# Side-chain swaps in a nanobody against a peptidase C39-like protein

The target is a peptidase C39-like domain-containing protein from Candidatus Egerieicola.

Target sequence, possibly a single domain: MQEIRLPYFSIEGCFGGSQSWMLDPQMRLGGCAALTACDLCIYLSLQKGYSSLFPFAGEPLTKQVYRKFSGIMKPYLHPRITGVDTLKLFLDGFRQYLAAIPHPLLRLSPLYGDRPVEEAEQGIAERLQDGFPLPCLVLNHKDKAFSDFVWHWFLILGCREKKGRFQVLAATYGEGVWLDFARLWDTGFARKGGLILAEGCRE

Starting nanobody, numbered sequentially rather than by an antibody scheme: EVQLQASGGGLVQAGGSLRLSCAASRSISGDPYSGWYRQAPGKQRELVASINIKGLIEYPDSVKGRFAISRDNAENTVYLQMNSLKPEDTAVYYCNTIDAEGEEFWGQGTQVTVSS

Here is the predicted structure of the unmutated complex.
């Protein structure tokens, strides 16, 4: 398959935003869901014209602006002791944000982590082909290679096939990292995360 | 089977300090939640401190600034440092942890008695 890599934004030399920039300790430790929603909104505003999603679209994209936007998103996807640890919590919170802004024109659906890996790979490729990054939740994971993604939300913004392996480009903490998706999906735990599928809608 | 052993309770004068320990029989590094609770006679069990796998910590207003929870994954132990103790802190203190599958495990209580 052809490599897909969405034209992701930079903030002060970093690849997208970083949770480490939060001055609020709760957001710095537990804000990954809110920040992943912010990242999606910024991307869709800048690259697909969904300007209502990002209230600061007319300003230079700085760490300060990113923190301001995180403050707006926080009430909808606030840090909590158990985390935004289900796709439903993410969907419910983000949909409330969307309902509070004019003409979001965005439809969201879950792809649960217990689905076959081939179904998830197809869904990722289709969303990225249409220009939509995917929020992804990983809870626990058996493979220590993914320890930086445990109990974590991040954005998928690319995919490729390399030596017969489907890989995804994950954006988190101001960096992009290529991950073997089948290994990532095979967490080894019954309790799983999954993906959020976003698409435009004309209503 | 997971066992949690709570210890460190005792009798202390008001204004004093105690450190409670909750030792687990297995690794707790993958457990998303650990907490300390207390129950005074005739009252419902109440949360006094919680910590999650990301290090996020919560305290109720009644103990904030006086109690500190920590988790030592190398020792498989959850601690509660209690400072500036008051008679109303008198209770049996219980620890718990929740594993990655959502199963709760509770320790035996340890008695804390704060004299005026």
């Amino acid at each position: 398959m052809q490599e897909i890599r969405l034209p992701y934004f930079s903030i002060e030399g970093c690849f997208g935003g970083s949770q480490s920039w939060m001055l609020d300790p709760q957001m710095r430790l537990g804000g990954c869901a809110a920040l992943t929603a912010c990242d999606l909104c910024i991307y869709l505003s800048l690259q697909k014209g969904y300007s209502s999603l990002f209230p600061f679209a007319g300003e230079p994209l700085t760490k300060q602006v990113y923190r301001k936007f995180s403050g707006i998103m926080k009430p909808y996807l606030h840090p909590r002791i158990t985390g935004v640890d289900t796709l439903k919590l993410f969907l419910d919170g983000f949909r409330q944000y969307l309902a509070a802004i004019p003409h979001p024109l965005l439809r969201l659906s879950p792809l649960y982590g217990d689905r076959p890996v081939e179904e998830a790979e197809q869904g990722i490729a289709e969303r990225l082909q249409d220009g939509f990054p995917l929020p992804c939740l990983v809870l626990n994971h058996k493979d220590k290679a993914f320890s930086d993604f445990v109990w974590h939300w991040f954005l998928i913004l690319g995919c490729r096939e390399k030596k017969g392996r489907f890989q995804v480009l994950a954006a988190t903490y101001g960096e992009g990292v290529w991950l073997d998706f089948a290994r990532l999906w095979d967490t080894g735990f019954a309790r799983k995360g999954g993906l959020i599928l976003a698409e435009g809608c004309r209503e | 089977e997971v066992q949690l052993q709570a210890s460190g309770g005792g009798l202390v004068q008001a204004g004093g300090s105690l450190r409670l320990s909750c030792a687990a029989s297995r690794s707790i590094s993958g457990d998303p939640y650990s907490g300390w609770y207390r129950q005074a006679p005739g009252k419902q069990r109440e949360l006094v401190a919680s910590i999650n796998i990301k290090g996020l910590i919560e305290y109720p207003d009644s103990v904030k600034g006086r109690f500190a929870i920590s988790r030592d994954n190398a020792e498989n132990t959850v601690y509660l440092q209690m400072n500036s103790l008051k008679p109303e802190d008198t209770a049996v203190y219980y620890c718990n942890t929740i594993d990655a599958e959502g199963e709760e495990f509770w320790g035996q209580g340890t008695q804390v008695t704060v004299s005026s």

Every structure and binding outcome here is a prediction, and none has been measured.

## Trial 1: G30N+I51V+N52D

Problem: How does the starting design respond to G30N in CDR1 with I51V and N52D in CDR2?

Solution: The swaps are predicted to weaken binding, so the start remains the working design. Before the change, the backbone of binder Gly30 hydrogen-bonds to target Asn140. Asn52 lies against target Ile81 and hydrogen-bonds to its backbone, while Ile51 only grazes it. The variant cannot be placed reliably. Aspartate lacks asparagine's side-chain hydrogen-bond donor, which may matter, but no swap is isolated.

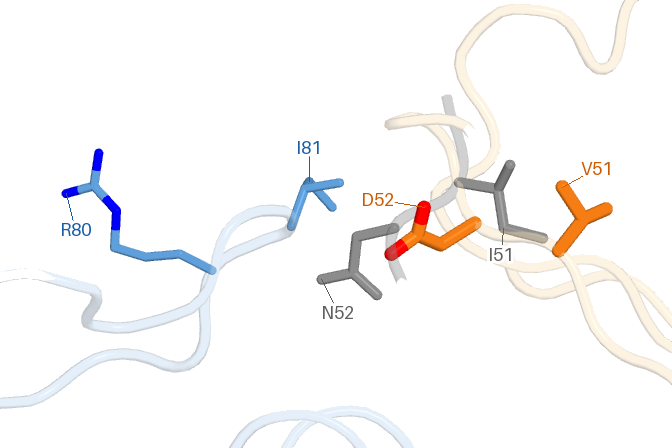
N52D and I51V near target Arg80 and Ile81, with old side chains gray, new ones orange and target residues blue. Throughout, dashed lines are the polar contacts of just the one model drawn; the discussion ignores those that don't recur across predictions.

## Trial 2: N52I+K54N+E101L

Problem: What follows from N52I and K54N in CDR2, plus E101L in CDR3?

Solution: The predicted effect is negative, and the start is kept. All three original side chains hydrogen-bond to the target: Asn52 to the Ile81 backbone, Lys54 to His152 and the Trp151 backbone, and Glu101 to the backbone of Ala190 and Arg191. No dependable pose emerges for the variant. Isoleucine and leucine side chains cannot form such bonds, and asparagine may be too short to replace lysine.

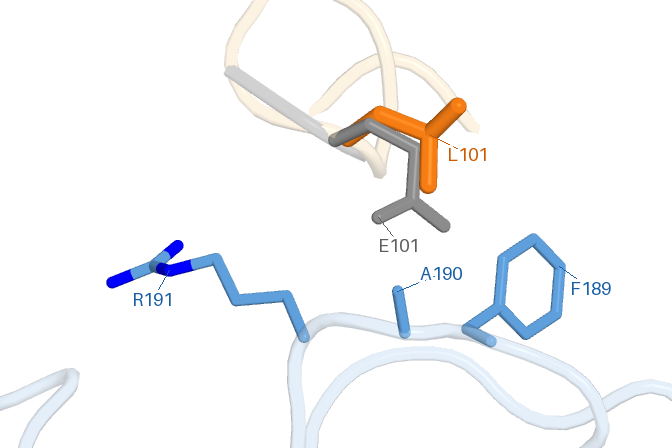
E101L, laid onto the earlier design's pose, beside target Phe189, Ala190 and Arg191.

## Trial 3: Y33F+K54L+L56Y

Problem: How does Y33F in CDR1 fare alongside K54L and L56Y in CDR2?

Solution: This variant is predicted to bind more weakly and is dropped. In the start, Tyr33 rests on target Ile81, and Leu56 fits against target Gln26, Pro79 and Arg80. The new binding arrangement is uncertain. Losing the hydrogen-bonding amine of Lys54 or crowding position 56 with a ring could each contribute.

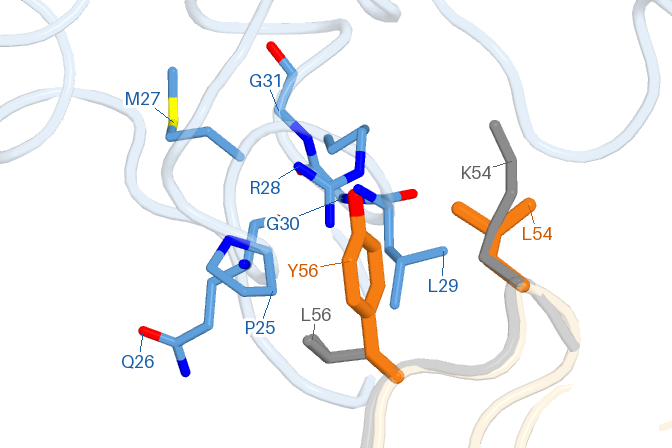
K54L and L56Y, laid onto the earlier design's pose, with target residues Pro25 through Gly31.

## Trial 4: I53L+A100T+G102R

Problem: What happens with I53L in CDR2 and A100T and G102R in CDR3?

Solution: The result is a large predicted gain, and this becomes the working design. Leu53 packs against target Trp151, as isoleucine does. Thr100 keeps alanine's contacts with target Asn140 and Phe189, reaches Trp151, and hydrogen-bonds to Asn140 and, through its own backbone, to Arg191. Where Gly102 has no lasting contact, arginine forms a salt bridge with target Asp85 and lies along Arg191 despite their like charges.

Meanwhile, binder Lys54 trades its hydrogen bonds with target Trp151 and His152 for one to the Val150 backbone. The richer CDR3 contacts plausibly help, but this trial cannot divide the credit.

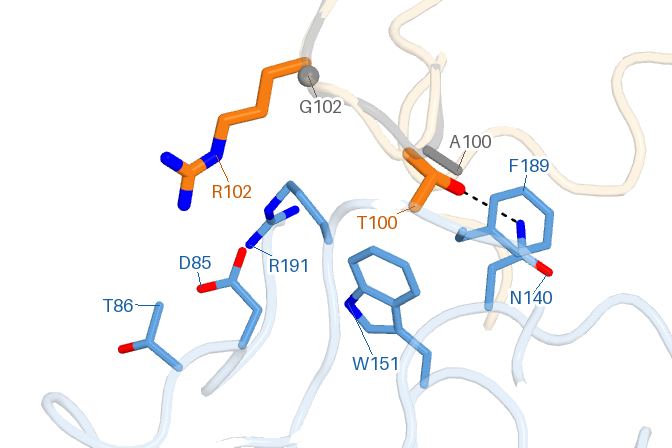
A100T and G102R with target Asp85, Thr86, Asn140, Trp151, Phe189 and Arg191.

## Trial 5: P32I

Problem: What does P32I in CDR1 do to the working design?

Solution: It is predicted to destabilize the complex greatly and is discarded. Binder Pro32 sits against target Trp151, whereas the isoleucine variant finds no convincing pose. Both residues are nonpolar, but proline also restrains the backbone, so its ring may help shape CDR1 for this surface.

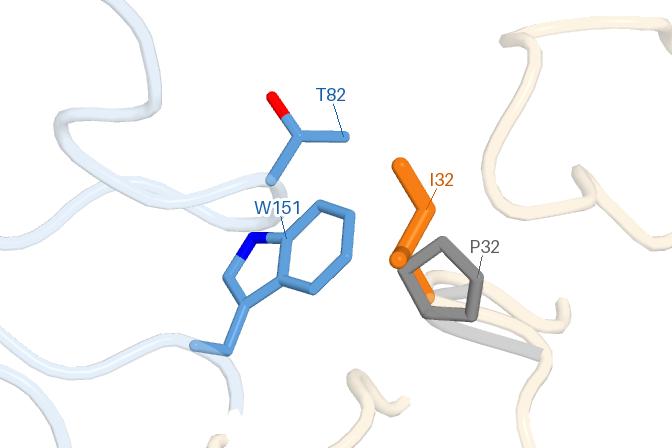
P32I beside target Thr82 and Trp151.

## Trial 6: S29E

Problem: How does the design take S29E in CDR1?

Solution: A large predicted loss follows, so serine stays. Binder Ser29 makes no consistent contact with the target, and the glutamate variant has no trustworthy pose. The contacts do not explain this result, although an effect on loop shape is possible.

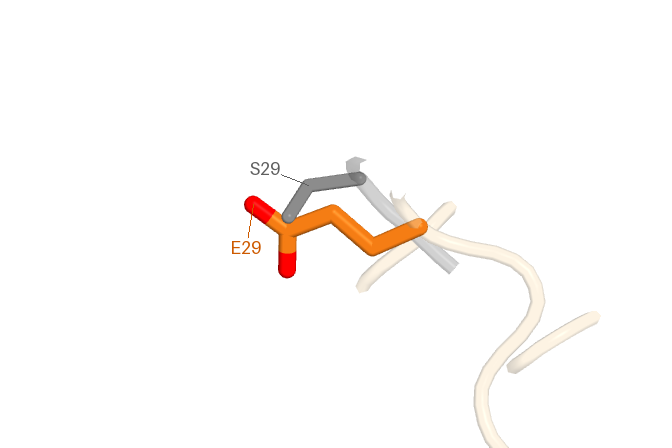
S29E, with no target residue close enough to be drawn.

## Trial 7: Y33V

Problem: What is the effect of Y33V in CDR1?

Solution: The swap is predicted to strengthen binding and joins the working design. Tyrosine touches target Ile81, while valine touches both Ile81 and Thr82. A compact, branched side chain seems to fit this target loop better than a long aromatic one, showing that a smaller residue need not mean less contact.

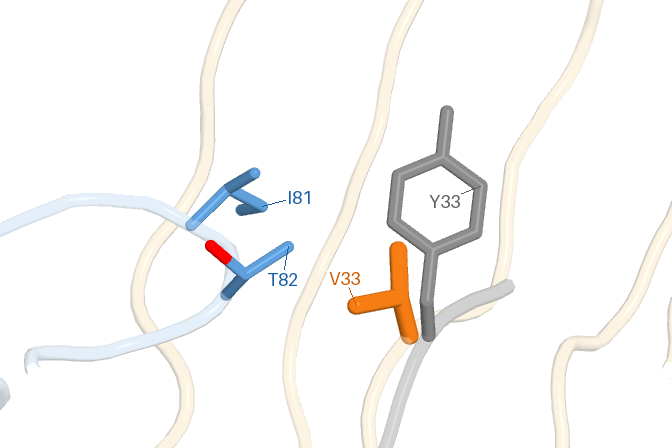
Y33V beside target Ile81 and Thr82.

## Trial 8: K54W

Problem: How does K54W in CDR2 compare with the working design?

Solution: It is predicted to bind far more weakly, and lysine is retained. Lys54 lies along target Trp151 and hydrogen-bonds to the Val150 backbone. Tryptophan still touches Trp151 and also reaches target Leu29, Gly30 and Gly83, but the Val150 bond disappears. So does the bond between the binder's own Gly30 and target Asn140. The bulky ring may shift the binder enough that added packing cannot repay the lost hydrogen bonds.

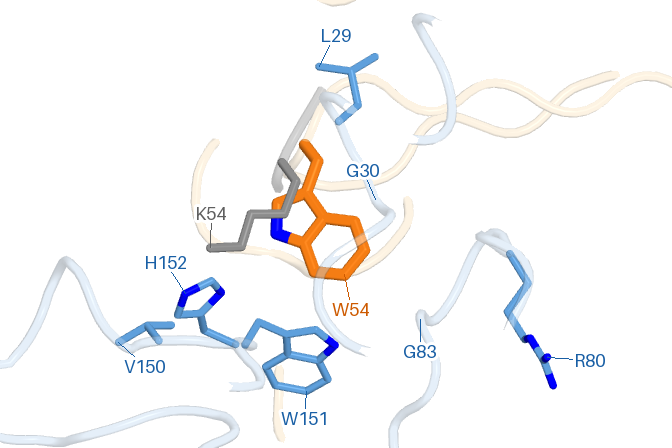
K54W among target Leu29, Gly30, Arg80, Gly83, Val150, Trp151 and His152.

## Trial 9: R102L

Problem: What comes of R102L in CDR3?

Solution: The predicted effect is strongly negative, so arginine stays. In the current working design, binder Arg102 packs against target Arg191, though its salt bridge to Asp85 is not evident. Leucine removes the pairing of like charges, yet the variant cannot be positioned with confidence. Arginine's reach and polar tip apparently outweigh any repulsion.

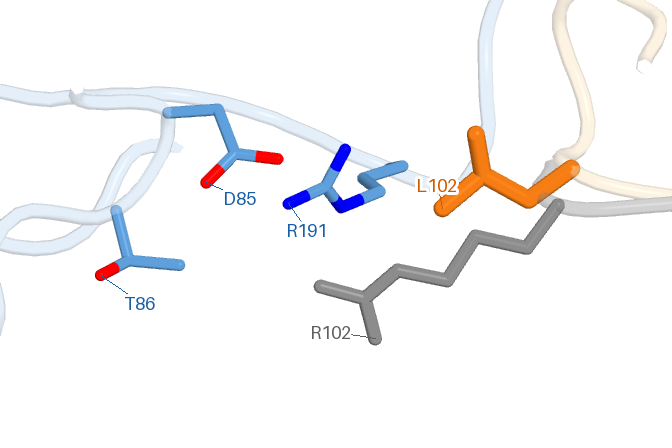
R102L near target Asp85, Thr86 and Arg191.

## Trial 10: L56K

Problem: How does L56K in CDR2 affect the complex?

Solution: Binding is predicted to weaken sharply, and the swap is dropped. Binder Leu56 nestles between Gln26 on a target helix and Pro79 and Arg80 on a target loop. With lysine, no reliable pose is found. A flexible, charged chain may fill this space poorly, especially beside the positive Arg80.

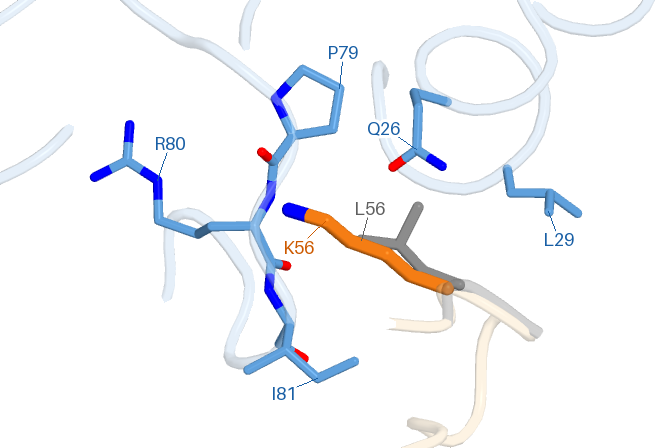
L56K, laid onto the earlier design's pose, with target Gln26, Leu29, Pro79, Arg80 and Ile81.

## Trial 11: T100A

Problem: What happens when T100A restores the original residue at this CDR3 position?

Solution: The reversal is a predicted loss, so Thr100 is kept. Alanine still touches target Asn140 and Phe189, but it loses the Trp151 contact and the hydrogen bonds to Asn140 and Arg191. Binder Glu101 also stops packing against target Arg191. This isolates a contribution from Thr100, probably because threonine offers both a hydroxyl for bonding and a methyl for packing.

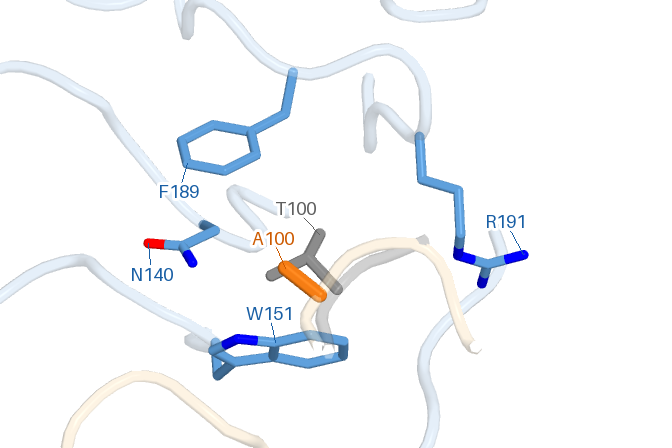
T100A with target Asn140, Trp151, Phe189 and Arg191.

## Trial 12: E101W

Problem: How does the working design respond to E101W in CDR3?

Solution: The complex is predicted to be greatly destabilized, and glutamate remains. Binder Glu101 lies against target Ala190 and Arg191 and hydrogen-bonds to the backbone of both. The tryptophan variant's placement is unresolved. A carboxylate can accept bonds from backbone NH groups, a role the bulky indole ring is unlikely to fill.

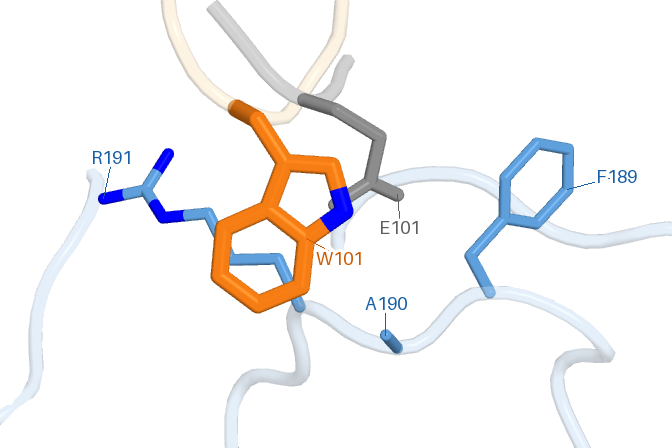
E101W beside target Phe189, Ala190 and Arg191.

## Trial 13: L56V

Problem: What does L56V in CDR2 do?

Solution: This brings a large predicted loss and is not adopted. Leucine reaches target Gln26, Pro79 and Arg80, while the valine variant yields no credible pose. Valine is also nonpolar, but it is shorter and branches nearer the backbone. Taken with L56K, this suggests that the site needs leucine's shape as well as its nonpolar character.

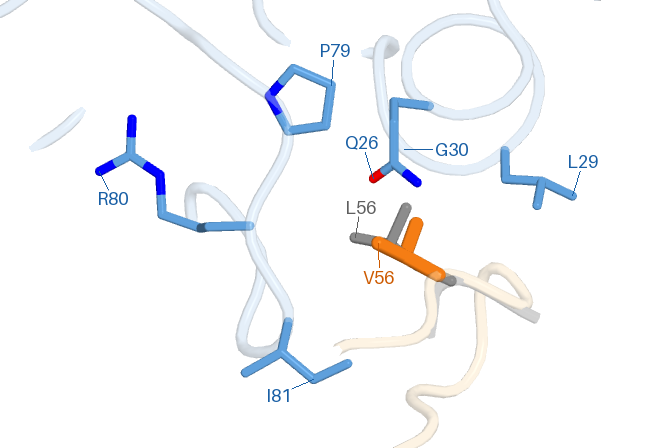
L56V, laid onto the earlier design's pose, with target Gln26, Leu29, Gly30, Pro79, Arg80 and Ile81.

## Trial 14: S50T+L56V+R102E

Problem: How do S50T and L56V in CDR2 combine with R102E in CDR3?

Solution: Together they are predicted to weaken binding greatly, and none is kept. Ser50 originally touches target Ile81, and Leu56 and Arg102 hold the contacts described above. No secure pose remains after the swaps. Glutamate at 102 might attract target Arg191 but repel Asp85. Because L56V alone gives a large predicted loss, little can be concluded about the other two.

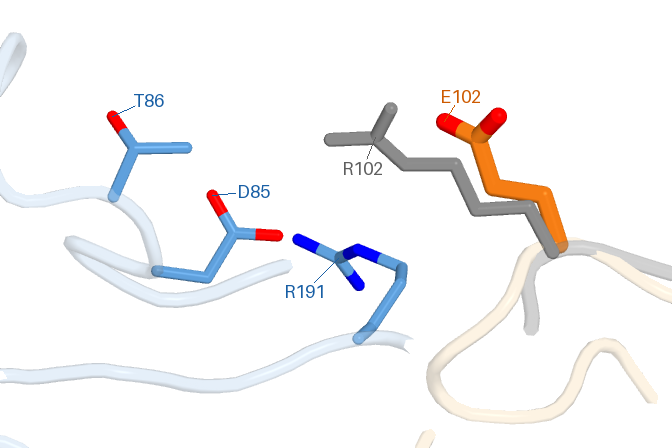
R102E, laid onto the earlier design's pose, near target Asp85, Thr86 and Arg191.

## Trial 15: G30L+V33M+R102Q

Problem: What results from G30L and V33M in CDR1 with R102Q in CDR3?

Solution: The variant is predicted to bind much more weakly, leaving the working design unchanged. The swaps affect binder Gly30, which bonds to target Asn140, Val33, which meets target Ile81 and Thr82, and Arg102, which meets target Arg191. The new pose is too uncertain to read. Lost glycine flexibility, a longer chain at 33 and the missing charge at 102 are all possible causes.

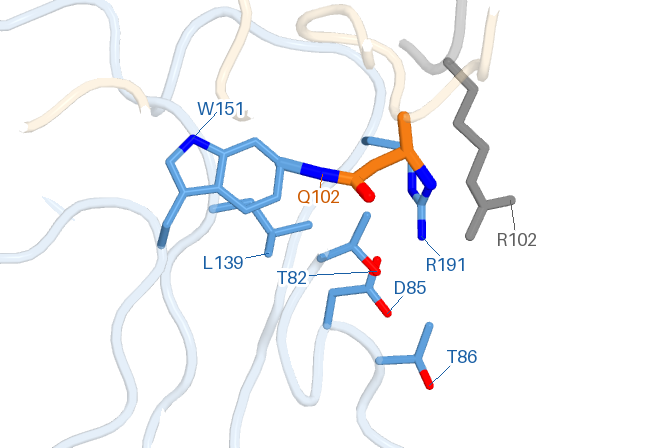
R102Q with target Thr82, Asp85, Thr86, Leu139, Trp151 and Arg191.

## Trial 16: P32F

Problem: How does P32F in CDR1 fare?

Solution: Its predicted effect is strongly negative, so proline stays. Phenylalanine preserves the contact with target Trp151 and adds Thr82. However, binder Gly30 loses its bond to target Asn140, and Thr100 loses both its Phe189 contact and its bond to Arg191. As with P32I, replacing the compact, rigid proline may disturb the fit, here as far away as CDR3.

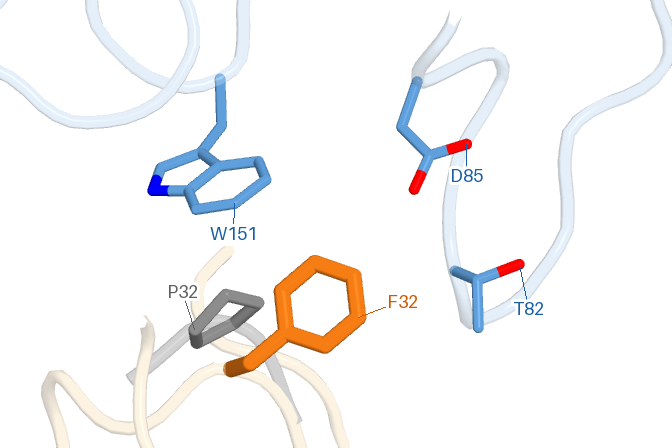
P32F near target Thr82, Asp85 and Trp151.

## Trial 17: D99T

Problem: What is the outcome of D99T in CDR3?

Solution: The variant is predicted to bind more tightly and becomes the working design. Neither aspartate nor threonine at 99 contacts the target consistently, though binder Leu53 now touches target Val150. Direct contacts do not explain the predicted gain. Removing a charge or altering the loop's shape may act indirectly.

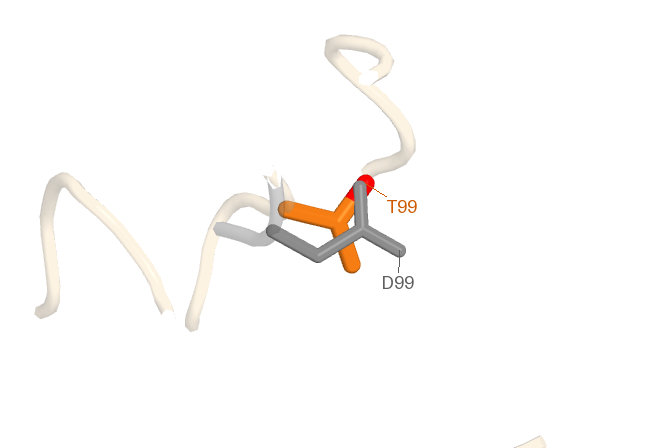
D99T, with no target residue near enough to be drawn.

## Trial 18: P32L+L56T+T100D

Problem: What happens with P32L in CDR1, L56T in CDR2 and T100D in CDR3?

Solution: The combination is predicted to destabilize the complex severely and is set aside. It replaces Pro32 at target Trp151, Leu56 at target Gln26, Pro79 and Arg80, and Thr100 at target Asn140, Trp151, Phe189 and Arg191. No reliable pose is obtained. Each position has shown a predicted loss when changed alone, so any or all could be responsible.

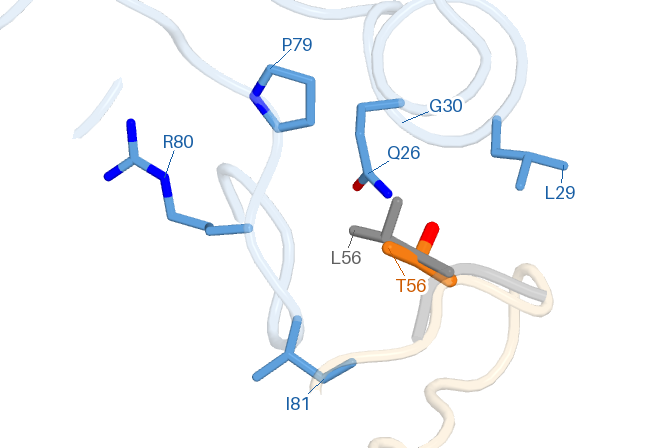
L56T, laid onto the earlier design's pose, with target Gln26, Leu29, Gly30, Pro79, Arg80 and Ile81.

## The best design

The best design comes from trial 17 and carries Y33V+I53L+D99T+A100T+G102R. It is predicted to bind far more tightly than the start, with a confidently modelled interface that includes the salt bridge from binder Arg102 to target Asp85.

Final nanobody: EVQLQASGGGLVQAGGSLRLSCAASRSISGDPVSGWYRQAPGKQRELVASINLKGLIEYPDSVKGRFAISRDNAENTVYLQMNSLKPEDTAVYYCNTITTEREEFWGQGTQVTVSS

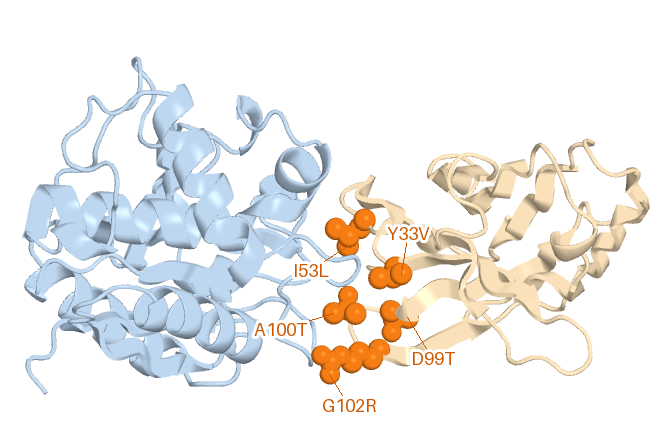
The whole final complex, with the target pale blue, the binder pale orange and the side chains that differ from the start as orange spheres.

## What this target wants from a binder

Around target Trp151, the predictions favor a compact proline at binder position 32 and a slender, hydrogen-bonding lysine at 54. Leu53 packs alongside them, although its own benefit is not isolated.

At the target's Pro79 to Thr82 loop, they favor well-fitted aliphatic side chains: valine at 33 and leucine at 56. Binder Ser50, Asn52 and Glu58 also meet target Ile81, and Gly30 bonds to target Asn140, but none of these four is tested alone.

In CDR3, the predictions favor threonine at 100 for combined packing and hydrogen bonding, glutamate at 101 for the target's Ala190 and Arg191 backbone, and a long, positive arginine at 102 near target Asp85.

They disfavor bulky aromatics at 32, 54 and 101, isoleucine at 32, lysine or valine at 56, and leucine at 102. Touching more target residues is no help in these models when hydrogen bonds are lost along the way. Positions without steady contacts matter too, with serine favored over glutamate at 29 and threonine over aspartate at 99.